# Antibody Fv substitutions against a DUF1798 family protein

Target, a DUF1798 family protein from Bacillaceae: MDKLIGVTDSLLTEAGFMIEEYKRRRESGEKGDFYRDVKPYADKVKSLNDQWRSLSEEWVATSRPKHLHLPQISNTYDNIEMLSVHCFFPESSYNRFISHYQSVSYVLGTQLHELRKD

Starting Fv: VH: EVQLVQSGAEVKKPGASVKVSCKASGYSFTFYQLHWVRQAPGQGLEWIGGIQVYTGRAFYRRKFQGRVTMTADTSTSTVYMELSSLRSEDTAVYYCARFDVYPNFQNSYWGQGTLVTVSS VL: DVQVTQSPSSLSASVGDRVTITCRSSQSIDDFFLLNTLSWYLHKPGKAPQLLIYEISNRASGVPDRFSGSGSGTDFTLTISSLQPEDFATYYCQQSTLISYTFGQGTKVEIK

Predicted complex (target, then binder):
Amino acid sequence: MDKLIGVTDSLLTEAGFMIEEYKRRRESGEKGDFYRDVKPYADKVKSLNDQWRSLSEEWVATSRPKHLHLPQISNTYDNIEMLSVHCFFPESSYNRFISHYQSVSYVLGTQLHELRKD
Amino acid sequence: EVQLVQSGAEVKKPGASVKVSCKASGYSFTFYQLHWVRQAPGQGLEWIGGIQVYTGRAFYRRKFQGRVTMTADTSTSTVYMELSSLRSEDTAVYYCARFDVYPNFQNSYWGQGTLVTVSS
Amino acid sequence: DVQVTQSPSSLSASVGDRVTITCRSSQSIDDFFLLNTLSWYLHKPGKAPQLLIYEISNRASGVPDRFSGSGSGTDFTLTISSLQPEDFATYYCQQSTLISYTFGQGTKVEIK
């Protein structure tokens, strides 16, 4: 499914932007402005994330990938939503942010590997 | 087979802009990022930036921020790089490239290069 | 931005020699940045760059086993175990993330 590959790759790219934004905010100490920074970005990510969840649920149901299941899709969706907001705040827990980033990156990367095999 | 075919050589004066194209074929255009790398005479490879083709989201090396714009046209499977306010040190061969970093890819794919010469 | 420095800038060696090129990054590669990695490229005049090593130590398709990569943290090494005439080229390391790519300045290998 070509839409799913494009959306998944795009979300993984945005995870790259999220971790870099978080690092930048931690260095500067400056938190993001809700209306100028946070909301526009979170809404953009939400649009991709919603498409990704819907297409991924269909993919799991039809293709039944060996190492990816519906709970991972649901958890990854929630983690992406959280990261898209928390990356703007230096006070976000470092260990929690990194843990969620790593989990998201692992699931999206694994999914791309499976999708690009076909 | 993956192919990246670039537009022809350009001669420009200082202060002008140049727009180089890179037409992709042999793969699903929106599945991968595309990147631009240059090499000035006697110098090494220098990454300029890249673009996530599916979304059109571009990202640039800080040195080029403000002078470079990358765009994608999905209807023609073509990426463009425009570099403005040209200087003589911008004289270089400009390559487009696809880097297969993840998952488990073992190749990179490069265009043939486009010579841009900036001289008065 | 990440800074990547290669050593040496150039070297001369004979066919059969063991050649070692080092790459040092200003930013550590660590496991929490998935897809953050280091690659090695070969570049000859008039040709497109050629990927030699990806993900620190894996040889790209068609690359002879005399090429090997190693390292961790900020320090990485490309080794050519027995230099061949066709290995005359400039070699680049590249550190990359999902949205950032940085080449070292290059190491020119000249055959005596």

Binder residues are labelled HC (heavy chain) or LC (light chain), and numbering is sequential along each chain. No structure or outcome here is measured in a laboratory; all are computed predictions.

The site is helical. The HC loops meet a largely polar surface that includes target D9, T13, E14 and R116. The LC loops cover target L12, G16, I19, Y101 and Y106, and both chains touch target F17. Each round modifies the working design, the best so far, initially the starting Fv.

## Round 1: HC Q52D and HC F105P

The HC Q52D and F105P changes together seem to hurt predicted binding severely and are dropped. In CDR-H2, Q52 hydrogen-bonds to target D9 and T13, while F105 in CDR-H3 has no consistent contact. The variant cannot be placed reliably on the target. Aspartate may repel target D9, and proline may distort CDR-H3, but their effects are not separated.

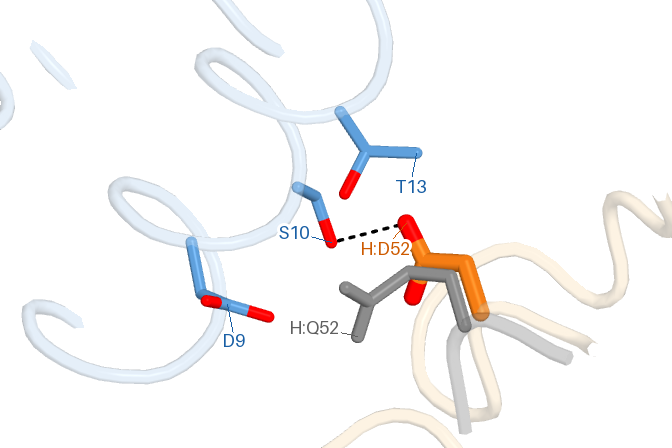
HC Q52D beside target D9, S10 and T13, with the old side chain gray, the new one orange and target residues blue. These views use one predicted model apiece and draw its polar contacts as dashes; the text goes by what most predictions agree on, which may be fewer bonds.

## Round 2: HC R57Q

The HC R57Q mutant should, by prediction, bind about as avidly as the working design, which keeps arginine. In CDR-H2, R57 forms a salt bridge with target E14, rests against F17 and lies near the positive K44. Glutamine keeps only the F17 contact. Losing an attraction and a repulsion together may explain the even result.

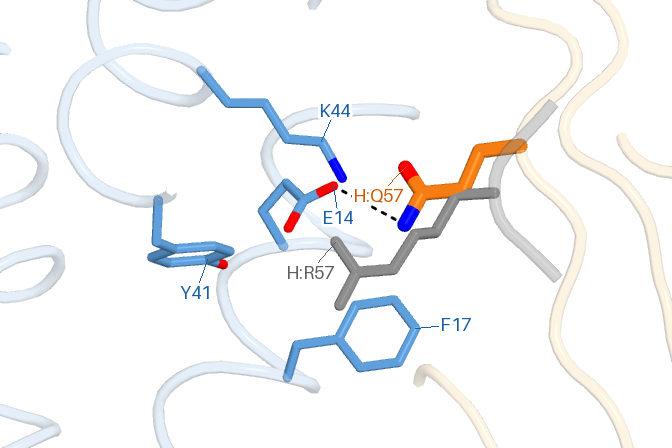
HC R57Q with target E14, F17, Y41 and K44.

## Round 3: HC T55S and LC L98H

Modeling suggests that, with HC T55S and LC L98H, the binder loses much of its affinity, so neither is kept. HC T55 touches target L48, and LC L98 in CDR-L3 covers target L12 and G16. The variant's placement is uncertain. Serine removes a methyl group and histidine brings polarity to a nonpolar patch; either could be responsible.

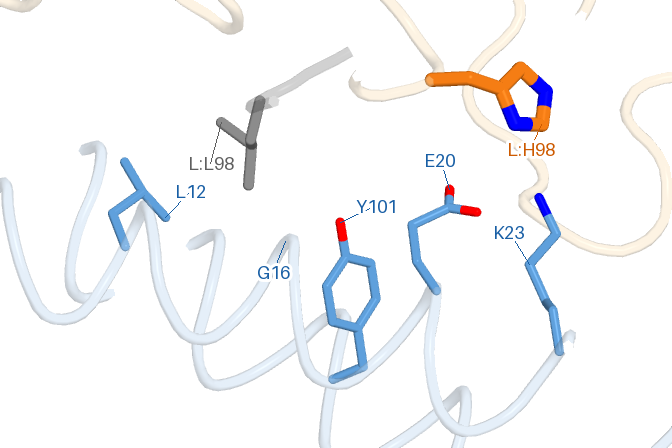
LC L98H overlaid on the earlier pose, with target L12, G16, E20, K23 and Y101.

## Round 4: HC Y32S and HC F59L

Taken as a pair, HC Y32S and F59L give a variant predicted to bind far less tightly, and the working design stands. HC Y32 lies against target R116, and HC F59 against target F17. No dependable complex emerges without these rings, plausibly because the smaller side chains cover their partners poorly.

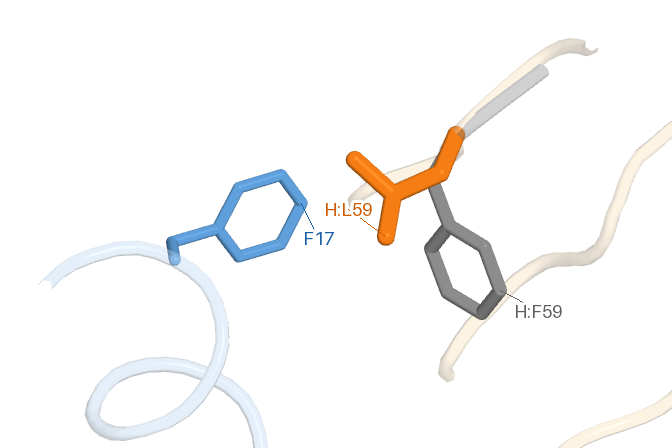
HC F59L overlaid on the earlier pose, beside target F17.

## Round 5: HC Y32D

The HC Y32D variant probably binds much worse, as modelled, and is set aside. Aspartate might seem a natural partner for target R116, yet no binding mode is clearly established. The tyrosine ring in CDR-H1 likely offers arginine a broad surface that a short carboxylate cannot replace.

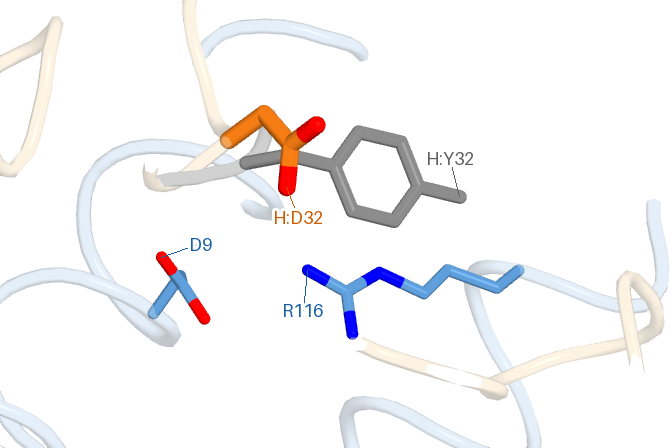
HC Y32D overlaid on the earlier pose, with target D9 and R116.

## Round 6: LC F32G and LC I99A

Set against the working design, the LC F32G and I99A variant is far inferior in predicted binding and is discarded. LC F32 contacts target Q102, and LC I99 sits over target G16 and F17. The new contacts cannot be assigned. Both substitutions remove nonpolar surface, and glycine may also loosen CDR-L1, so neither can be singled out.

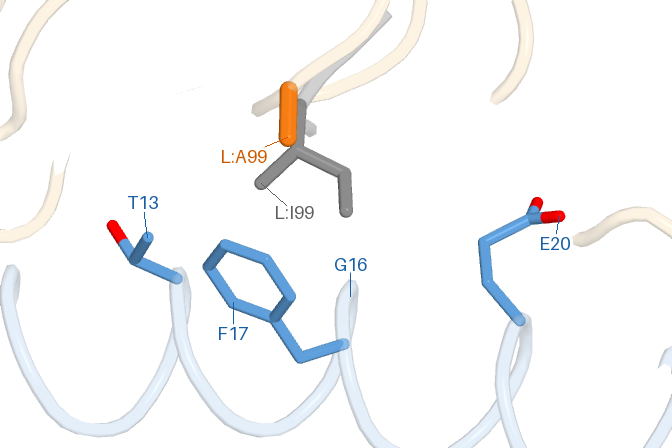
LC I99A overlaid on the earlier pose, with target T13, G16, F17 and E20.

## Round 7: HC Y102N

The HC Y102N change seems to hurt predicted binding greatly and is not kept. This CDR-H3 tyrosine only grazes target G109 and R116, yet with asparagine the Fv has no well-defined position on the target. Such light contacts do not explain the loss.

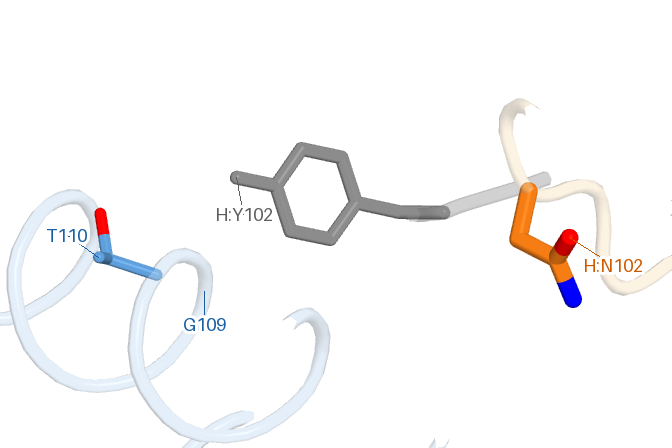
HC Y102N overlaid on the earlier pose, near target G109 and T110.

## Round 8: HC Y102D

The HC Y102D mutant is expected to bind far less avidly than the working design, so tyrosine stays. The complex is again uncertain, despite a negative charge that could complement target R116. The losses with both small polar residues suggest that the ring's bulk matters, perhaps by shaping the loop.

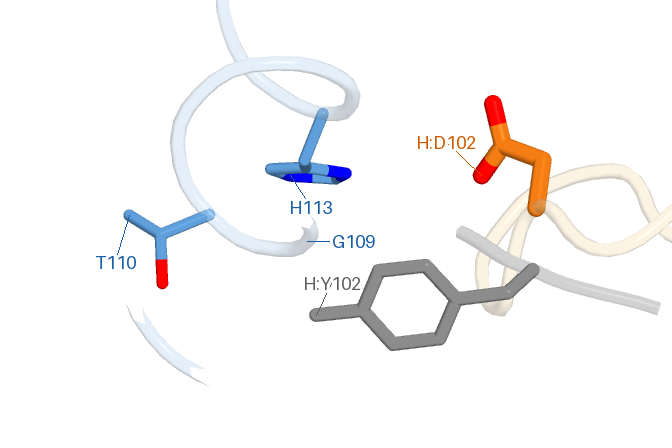
HC Y102D overlaid on the earlier pose, near target G109, T110 and H113.

## Round 9: LC F33L

Modeling suggests that, with LC F33L, the binder roughly retains its affinity; the working design is unchanged. In CDR-L1, F33 nestles against target I19, K23 and Y101, whereas leucine makes no persistent contact. The ring's packing therefore appears dispensable in this setting.

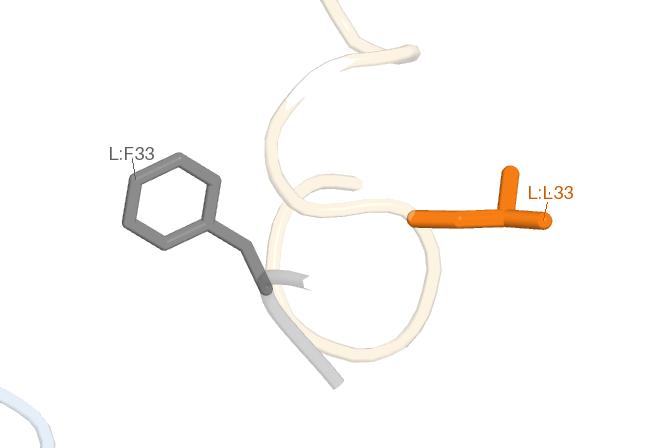
LC F33L with the old binder overlaid on the new pose and no target residue close enough to draw.

## Round 10: HC Y54Q

Taken alone, HC Y54Q yields a variant computed to bind far less tightly, and it is dropped. In CDR-H2, Y54 lies over target G6 and V7; with glutamine, no reliable arrangement is found. Glycine leaves a shallow spot on a helix, which a flat ring may cover better than a flexible amide side chain.

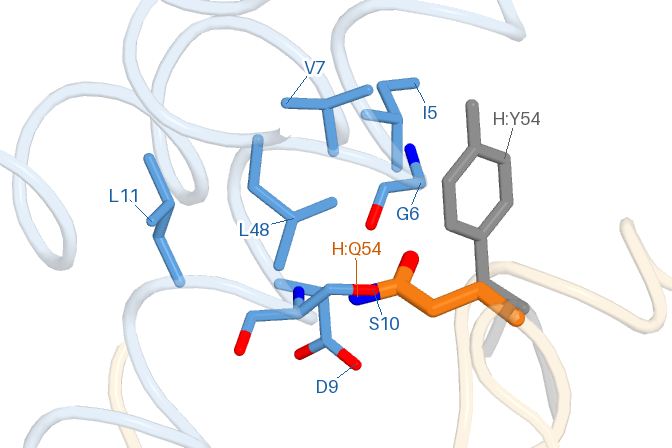
HC Y54Q overlaid on the earlier pose, with target residues including G6, V7, S10 and L48.

## Round 11: HC Y54N

The HC Y54N variant probably binds much worse, according to the prediction, and is also dropped. Its contacts remain unresolved. Asparagine is shorter than glutamine and presumably no better at covering target G6 and V7.

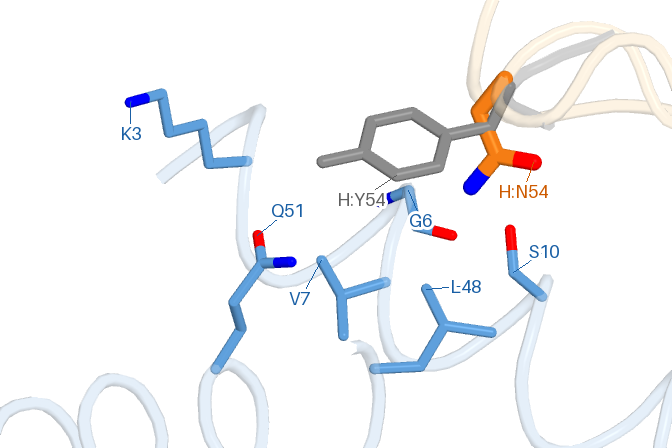
HC Y54N overlaid on the earlier pose, with target residues including K3, G6, V7 and Q51.

## Round 12: LC F32L and LC L35F

Set against the working design, the LC F32L and L35F variant is superior in predicted binding, and both substitutions are carried forward. At LC position 32, packing against target Q102 gives way to a backbone hydrogen bond with it. LC F35 keeps the leucine's contact with target L12 and also reaches S105. Moving the aromatic bulk along CDR-L1 may seat the loop better, although neither substitution is tested alone.

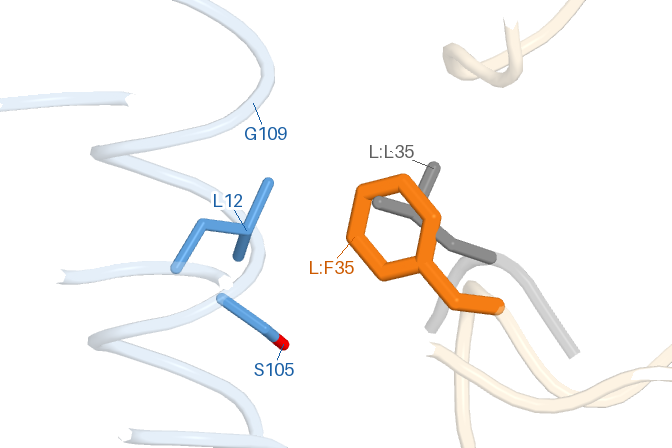
LC L35F with target L12, S105 and G109.

## Round 13: HC F31G

The HC F31G change seems to help predicted binding greatly and joins the working design. Glycine gives up the ring's contacts with target D2 and I5 but preserves the backbone hydrogen bond to R116. Elsewhere, HC S28 gains a hydrogen bond to target D2, HC Y54 reaches target K3, and HC Q52 trades its hydrogen bond to target T13 for one to S10. Removing the ring may let CDR-H1 and CDR-H2 settle more favorably along this helix.

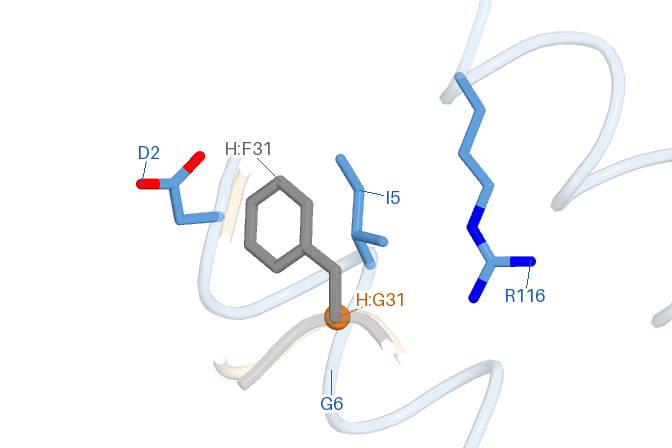
HC F31G with target D2, I5, G6 and R116.

## Round 14: LC L34M

The LC L34M mutant should, as modelled, bind much as the working design does, and leucine stays. Both side chains rest on target Y106. Methionine adds a backbone hydrogen bond to target Y101, but this brings no evident benefit.

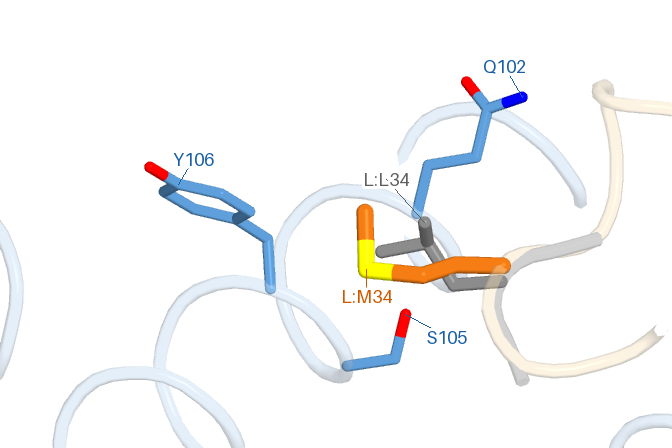
LC L34M with target Q102, S105 and Y106.

## The final design and what the target favors

The best design carries HC F31G, LC F32L and LC L35F. It is predicted to bind far better than the starting Fv, with a confidently modelled interface.

Final Fv: VH: EVQLVQSGAEVKKPGASVKVSCKASGYSFTGYQLHWVRQAPGQGLEWIGGIQVYTGRAFYRRKFQGRVTMTADTSTSTVYMELSSLRSEDTAVYYCARFDVYPNFQNSYWGQGTLVTVSS VL: DVQVTQSPSSLSASVGDRVTITCRSSQSIDDLFLFNTLSWYLHKPGKAPQLLIYEISNRASGVPDRFSGSGSGTDFTLTISSLQPEDFATYYCQQSTLISYTFGQGTKVEIK

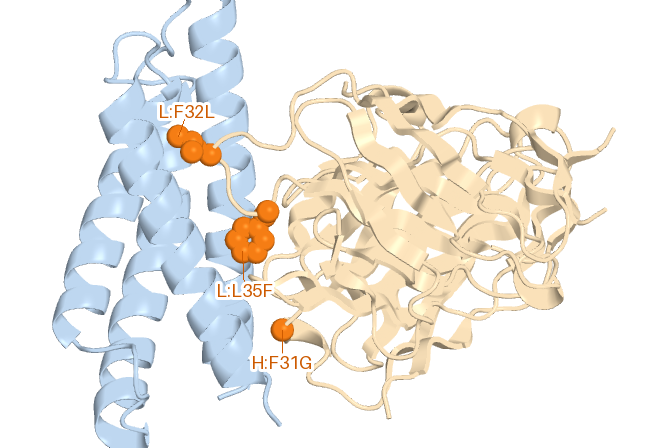
The final complex, with the target pale blue, the binder pale orange and side chains that differ from the start as orange spheres.

The predictions favor aromatic rings at three HC positions: Y32 against target R116, Y54 over target G6 and V7, and Y102, which in the final complex contacts target L112 and H113 and hydrogen-bonds to R116. Smaller polar or acidic replacements are best avoided there. At HC position 31, by contrast, glycine is strongly preferred to phenylalanine, and CDR-L1 does better with LC L32 and F35 together.

Paired substitutions give more tentative support for keeping neutral, hydrogen-bonding HC Q52 beside target D9 and nonpolar LC L98 and I99 over target L12, G16 and F17. HC R57, LC F33 and LC L34 each tolerate the one replacement tried, so a contact gained or lost is not by itself a guide to predicted affinity.